# Reading a nanobody's interface with a Deinococcus HNH protein

The target is an HNH domain-containing protein from Deinococcus, possibly just one domain of it.

Target sequence: MPRADNAIANQTTKAVIPKVVRMTVIQRDLQRCVHCASASSLEFDYLVPPTKGGAAVLGNLQLLCASCMRLKHQGR

Starting nanobody: QVQLVETGGGLVQAGGSLRLSCAASGNISSIDIMGWFRQAPGKQRELVAAISSDGLTIYADSVKGRFTISRDNTKGSVYLQMNSLKPEDTAVYYCAATTPDSDLIDIDYWGRGTQVTVSS

Structure prediction before any mutation:
């Protein structure tokens, strides 16, 4: 079994989001941005960032389009 | 490089059934998730169902209980069994596939589409 630090590092990157979680988020959010309903340029967004201890779980993830993601990072 | 070809579309009366097939060719060992999307006139394309190489499935709420996705990894084929069809299911249905580096929000390969028309 790999050491816990490797598991934590993998959990905080895009490649660490488990496939079942990614597919479930996509199904829940209807493959659209939760802010503007766009189906284009979607990304997985963490409600609590991994740098602040946020986990790659269903309740901490949503779909946002690139435009809404950028506005979020600008505090808008 | 992967090519996807859909078959099985057509005209059917409401309450009827159709089975869509999608065959992948080329570097099919690179495919992870396969699925079906649909687009009706004047609407955005929407996910219908998807299945990963290890058998995880998801469905749009509007098709749960009526549609079943399945996959043959040996043939590189995905299937959509559509039962209890409604006029609202009328759309062009597209086969889609991802690699392990992408996801259903970032589709690598699209088929040409097959028309499904459900008459009332």
């Amino acid at each position: 079994m790999p050491r816990a630090d490797n598991a934590i590092a993998n959990q905080t990157t895009k490649a660490v989001i488990p496939k079942v979680v990614r597919m479930t988020v996509i199904q829940r959010d209807l493959q659209r941005c939760v802010h503007c309903a766009s189906a284009s340029s979607l990304e997985f967004d963490y409600l609590v960032p991994p740098t602040k201890g946020g986990a790659a779980v269903l309740g901490n993830l949503q779909l946002l389009c690139a435009s809404c993601m950028r506005l979020k990072h600008q505090g808008r | 490089q992967v090519q996807l070809v859909e078959t099985g579309g057509g005209l059917v009366q409401a309450g009827g059934s159709l089975r869509l097939s999608c065959a992948a060719s080329g570097n099919i060992s690179s495919i992870d998730i396969m699925g079906w999307f649909r687009q009706a006139p004047g609407k955005q394309r929407e996910l219908v169902a998807a299945i990963s190489s290890d058998g995880l499935t998801i469905y749009a709420d509007s098709v749960k209980g009526r549609f079943t996705i399945s996959r043959d990894n040996t043939k590189g084929s995905v299937y959509l069994q559509m039962n209890s069809l409604k006029p609202e299911d009328t759309a062009v249905y597209y086969c889609a596939a991802t690699t392990p580096d992408s996801d259903l929000i970032d589709i690598d390969y699209w088929g040409r589409g097959t028309q499904v028309t459900v008459s009332s």

The target's site combines helical residues (Lys14, Lys19, Val20, Arg22, Met23, Thr24, Ile26, Gln27), strand residues (Leu42, Glu43, Phe44, Leu63) and loop residues (Gln31, Arg32, Ala37). Numbering is sequential along each chain, with no antibody scheme.

Every structure here, and every gain, loss or tie, is a computational estimate rather than a measurement. Each step alters the nanobody and is judged against the running best, initially the starting design.

## Ser52Trp and Ile105Phe

How should this double swap rank against the running best? Far below it, by prediction.

The binder's Ser52, in CDR2, lies against target Lys19, while Ile105, in CDR3, nestles among target Ile26, Leu42, Glu43, Phe44 and Leu63. With both enlarged, no reliable binding pose emerges. Crowding is plausible, but neither swap can be blamed individually.

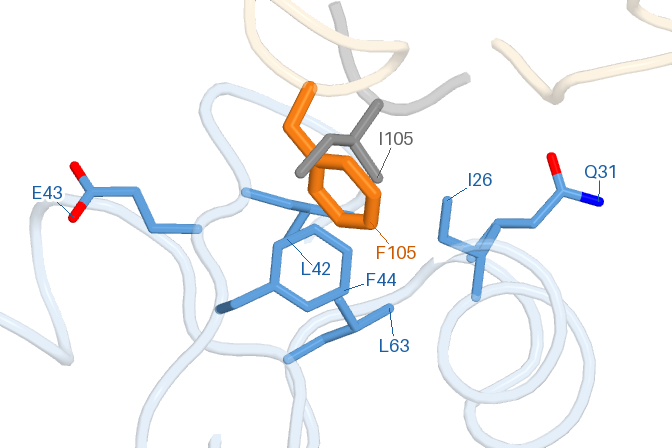
Ile105Phe near target Ile26, Leu42, Phe44 and Leu63, with the old side chain gray, the new one orange and target residues blue. Throughout, dashed lines are the polar contacts of just the one model drawn; the text follows the consensus of the predictions, so the two can differ.

## Leu104Val

Is the Leu104Val variant predicted to be the better binder? No, it is predicted to be far worse.

The binder's Leu104, in CDR3, rests on target Ile26. With valine, the complex cannot be placed with confidence. Valine is hydrophobic too, but shorter and branched closer to the backbone, so leucine's shape may matter.

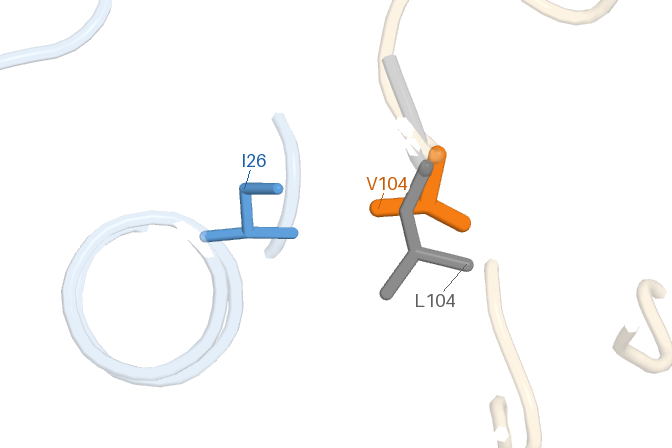
Leu104Val beside target Ile26.

## Ile105Tyr

What does Ile105Tyr do to predicted target engagement? Probably little, and the running best stays.

Tyrosine keeps isoleucine's contacts with target Ile26, Leu42, Phe44 and Leu63, dropping Glu43. Binder Leu104 gains target Met23, while binder Ile33 and Asp103 lose packing against Lys19 and Arg22, respectively. This largely hydrophobic patch seems to accept a ring without rewarding it.

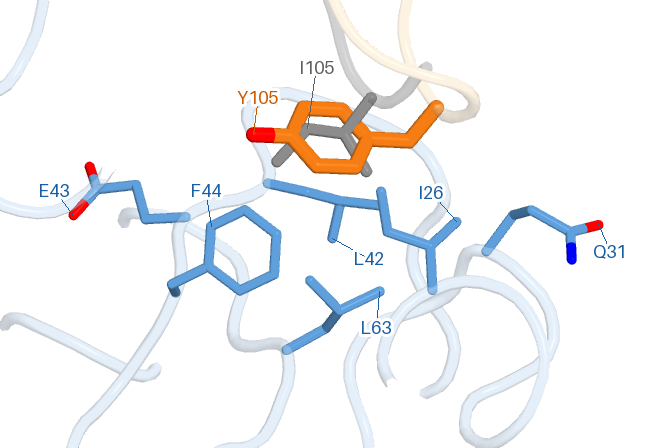
Ile105Tyr among target Ile26, Leu42, Glu43, Phe44 and Leu63.

## Leu104Phe

Suppose Leu104Phe were present: would the binder be poorer? Yes, it is predicted to be.

The residue trades its packing against target Ile26 for a backbone hydrogen bond to Gln31, and binder Ile33 loses target Lys19. A backbone bond needs no aromatic ring, and apparently does not repay the lost hydrophobic contact.

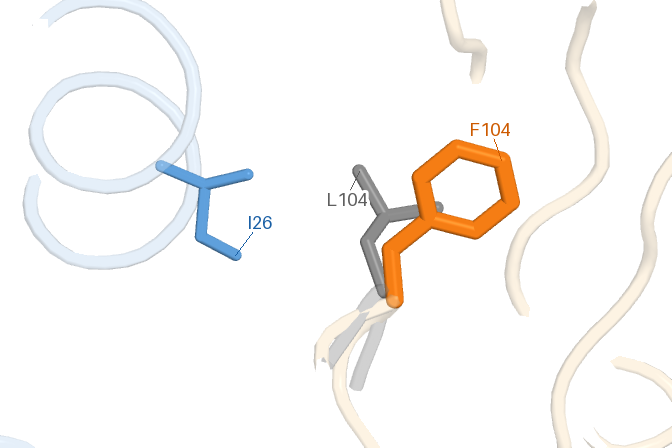
Leu104Phe beside target Ile26.

## Ile33Val

Is this binder improved by Ile33Val? It appears not; predicted binding worsens sharply.

The binder's Ile33, in CDR1, touches target Lys19 and Met23. Valine is only one carbon smaller, yet the variant has no dependable pose. That suggests a closely fitted position.

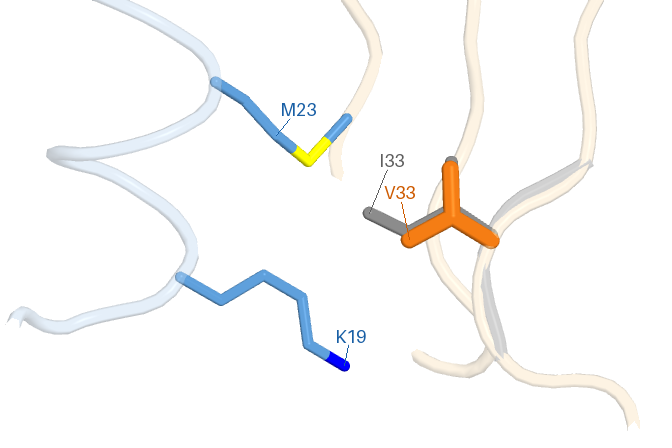
Ile33Val laid onto the earlier design's pose, near target Lys19 and Met23.

## Ile51Leu

Where should Ile51Leu rank against the running best? About level in the prediction, so it is not kept.

The binder's Ile51, in CDR2, only grazes target Met23, and leucine makes no lasting contact. Framework Gln44 gains hydrogen bonds to the backbone of target Ala37 and Ala39, while binder Ile33 loses Lys19. A tie is reasonable for a conservative swap at the margin.

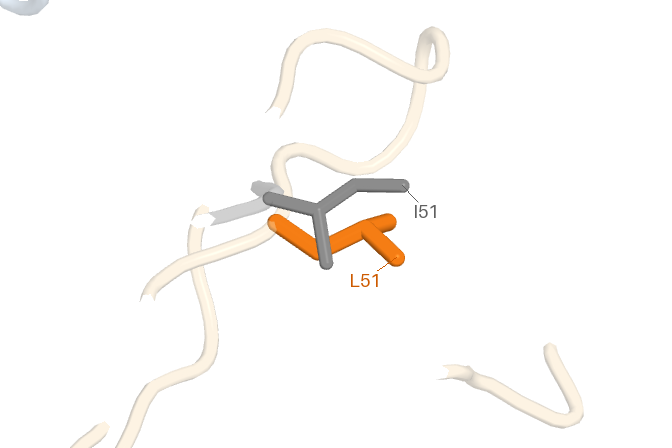
Ile51Leu, with no target residue close enough to be drawn.

## Leu56Ile

Is Leu56Ile predicted to give the better binder? Yes, and it becomes the running best.

The binder's Leu56, in CDR2, lies against target Lys19 and Val20. Isoleucine keeps both and adds Met23, so moving the branch seems to fit this helical surface better. The gain comes despite lost packing between binder Ile33 and target Lys19, Asp103 and Arg22, and Ile105 and Phe44.

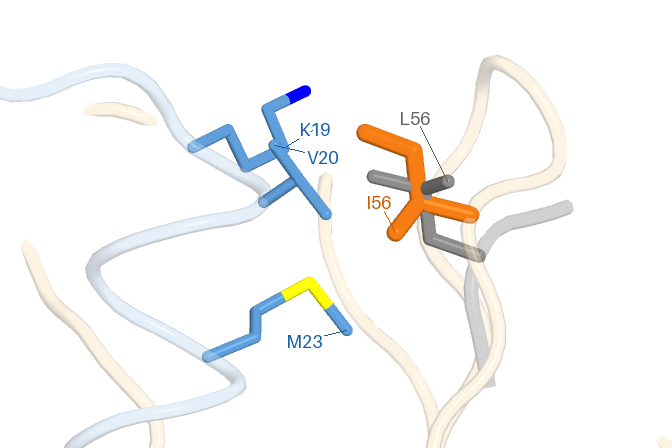
Leu56Ile against target Lys19, Val20 and Met23.

## Ser102Asn

What is the predicted consequence of Ser102Asn? Probably stronger engagement, and the swap is carried forward.

The binder's Ser102, in CDR3, makes a backbone hydrogen bond to target Lys14, which asparagine merely brushes. However, binder Asp103 and Ile105 recover their packing against target Arg22 and Phe44, respectively. The benefit may be indirect, through how the loop sits.

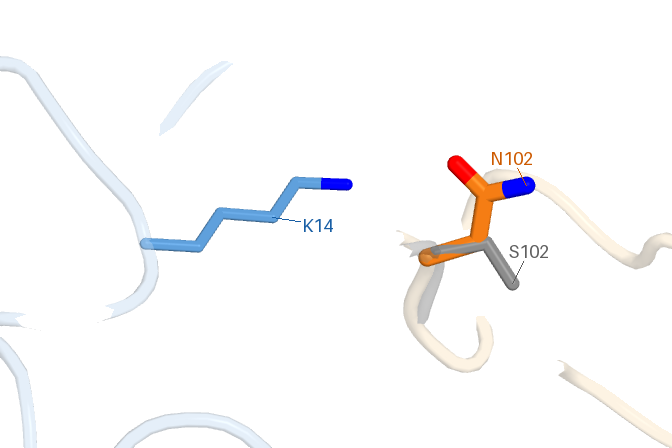
Ser102Asn near target Lys14.

## Ile33Tyr

With Ile33Tyr, would the binder be poorer? Yes, much poorer by prediction.

Isoleucine now touches target Met23, and tyrosine adds Lys19. Binder Arg45 also gains a backbone hydrogen bond to target Arg32, and Ile58 gains Gln27. These added contacts do not explain the decline. Since valine also fares badly, the position may tolerate little change in size either way.

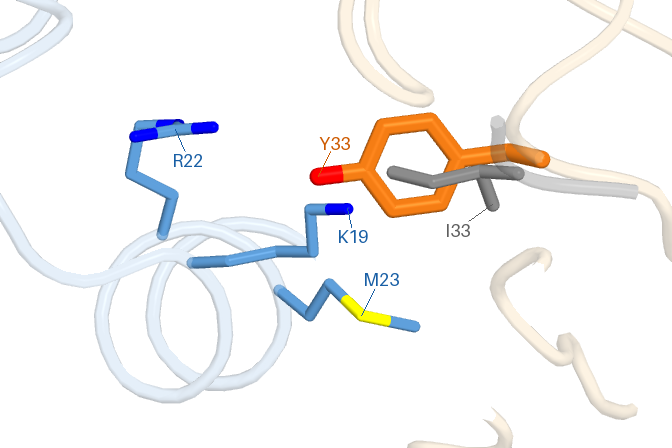
Ile33Tyr near target Lys19, Arg22 and Met23.

## Ile56Trp

Does Ile56Trp improve this binder? It appears not; predicted binding falls steeply.

Tryptophan keeps target Met23 but loses Lys19 and Val20, and the pose shifts. Binder Asp54 loses its salt bridge to Lys19, and Gln44 lets go of target Arg32. New contacts from binder Ile33, Gln44 and Ile58 do not compensate. The ring is probably too bulky for the space isoleucine fills.

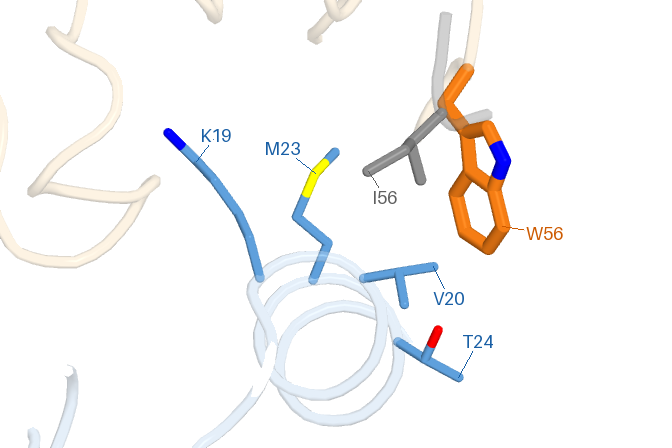
Ile56Trp near target Lys19, Val20, Met23 and Thr24.

## Ile33Leu and Ile58Thr

How should this pair rank against the running best? Below it, according to the prediction.

Both binder positions, 33 in CDR1 and 58 in CDR2, touch target Met23 before and after, but binder Leu104 loses its contact with it. A changed shape at 33 or a polar hydroxyl at 58 could disturb this hydrophobic cluster; the step cannot separate them.

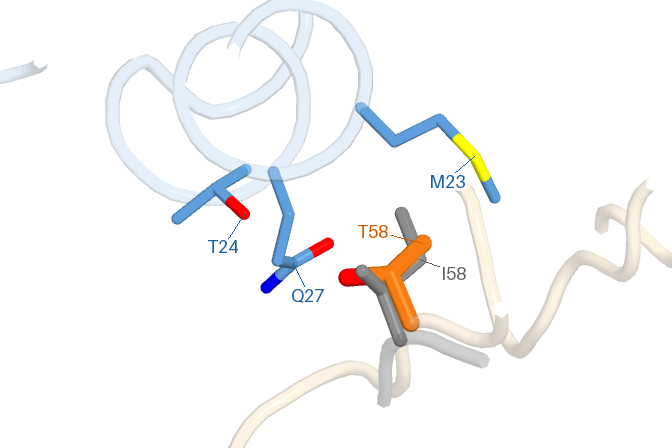
Ile58Thr near target Met23, Thr24 and Gln27.

## Leu104Phe with Ile56 and Asn102 in place

Is Leu104Phe predicted to be better in this background? No, far worse.

Leucine now spans target Met23 and Ile26, and phenylalanine gives up both for the backbone bond to Gln31. Binder Leu47 loses Gln31 and Asp103 loses Ile26, though binder Phe37, Arg45 and Ser52 gain contacts. Leucine's wider role here may explain the larger penalty.

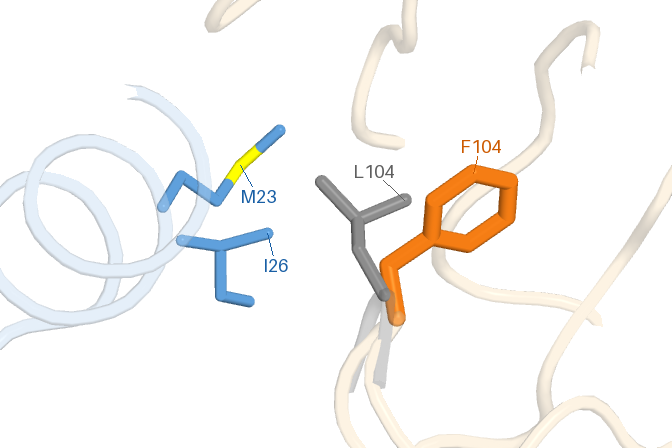
Leu104Phe near target Met23 and Ile26.

## Asp32Glu and Ala50Asn

What do Asp32Glu and Ala50Asn mean for predicted engagement? Probably a severe weakening.

The binder's Asp32, in CDR1, forms a salt bridge with target Lys19, and Ala50, in CDR2, skims Met23. The variant yields no trustworthy pose. A longer acid could misalign the bridge, or a polar amide could crowd the methionine; neither swap is tested alone.

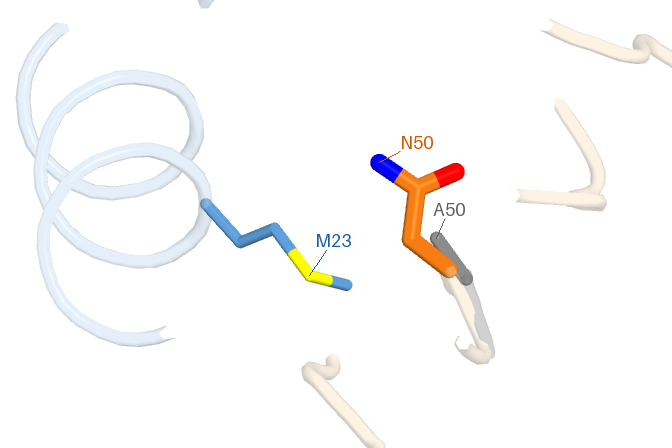
Ala50Asn laid onto the earlier design's pose, near target Met23.

## Ser52Glu

Suppose the binder carried Ser52Glu: would it be poorer? Yes, the prediction is far poorer.

Serine lightly touches target Lys19 and Met23. An acid near lysine sounds attractive, but no convincing pose is found. Binder Asp32 and Asp54 already pair with Lys19, so glutamate may bring excess charge or bulk. Limited room would also fit the earlier result involving tryptophan here.

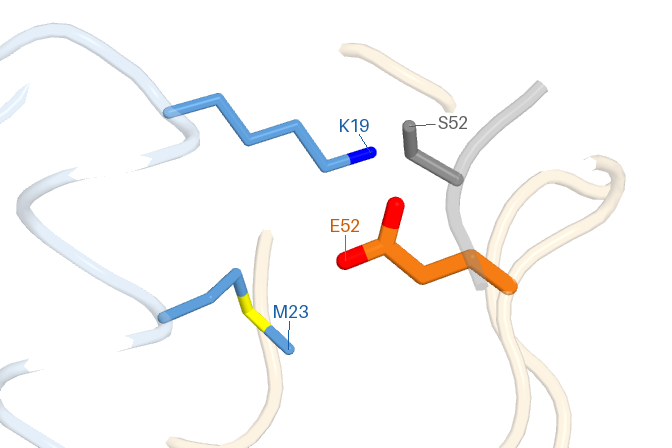
Ser52Glu near target Lys19 and Met23.

## Thr57Ile and Ile58Val

Is this binder improved by Thr57Ile with Ile58Val? It appears so in the prediction, and the pair joins the running best.

In the binder's CDR2, position 57 makes no sustained target contact as either residue, while valine at 58 keeps isoleucine's contact with Met23. The contacts do not explain the gain, and neither swap can take the credit alone.

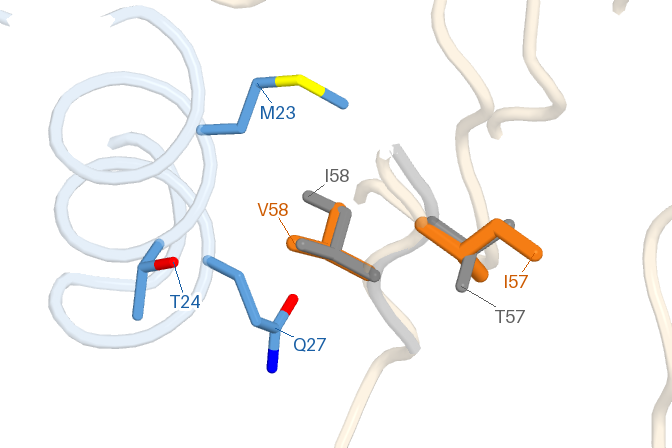
Ile58Val and Thr57Ile, with target Met23, Thr24 and Gln27.

## Asp103Pro

Where should Asp103Pro rank against the running best? Far below it, as computed.

The binder's Asp103, in CDR3, forms a salt bridge with target Arg22 and leans on Ile26. Proline touches Arg22 but loses the bridge and the Ile26 contact. The missing charge is a likely cause, and proline's rigid backbone may add to it.

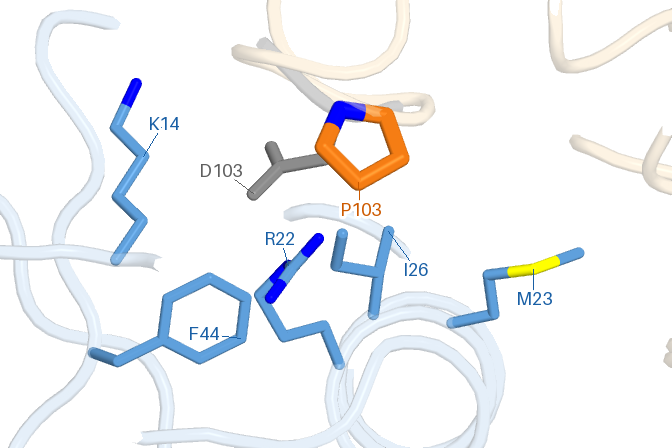
Asp103Pro near target Arg22, Met23, Ile26 and Phe44.

## What this target wants from a binder

The overall best carries Leu56Ile, Thr57Ile, Ile58Val and Ser102Asn. It is predicted to bind far better than the starting design, with a confidently modelled interface.

Final nanobody: QVQLVETGGGLVQAGGSLRLSCAASGNISSIDIMGWFRQAPGKQRELVAAISSDGIIVYADSVKGRFTISRDNTKGSVYLQMNSLKPEDTAVYYCAATTPDNDLIDIDYWGRGTQVTVSS

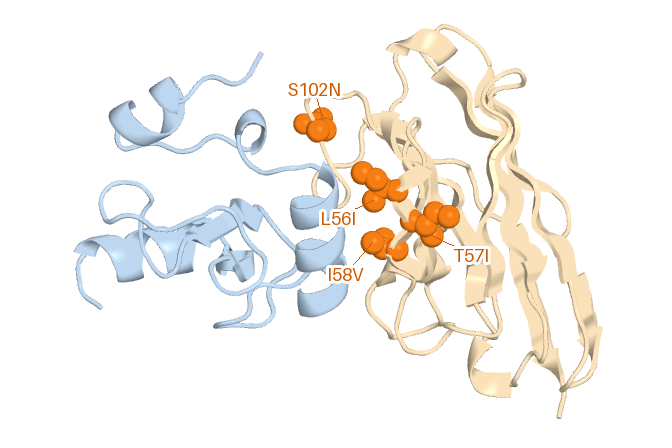
The final complex, with the target pale blue, the binder pale orange and side chains that differ from the start as orange spheres.

The predictions favor closely fitted aliphatic side chains around target Met23 and Ile26: isoleucine at binder positions 33 and 56, leucine at 104, and valine at 58 together with isoleucine at 57. Binder Ile105 covers target Ile26, Leu42 and Leu63, where tyrosine is tolerated without benefit.

They also favor keeping the acids that meet the target's positive charges: Asp32 and Asp54 for Lys19, and Asp103 for Arg22, with asparagine at 102 and a small serine at 52. Hydrogen bonds complete the modelled interface, from binder Gln44 to target Arg32 and, through backbone, from Leu47 to Gln31, Tyr59 to Gln27 and Asp101 to Lys14.

They disfavor aromatic rings at 33, 56 and 104, shortening to valine at 33 or 104, glutamate at 52 and proline at 103. Against this target, fit appears to matter more than added bulk or extra contacts.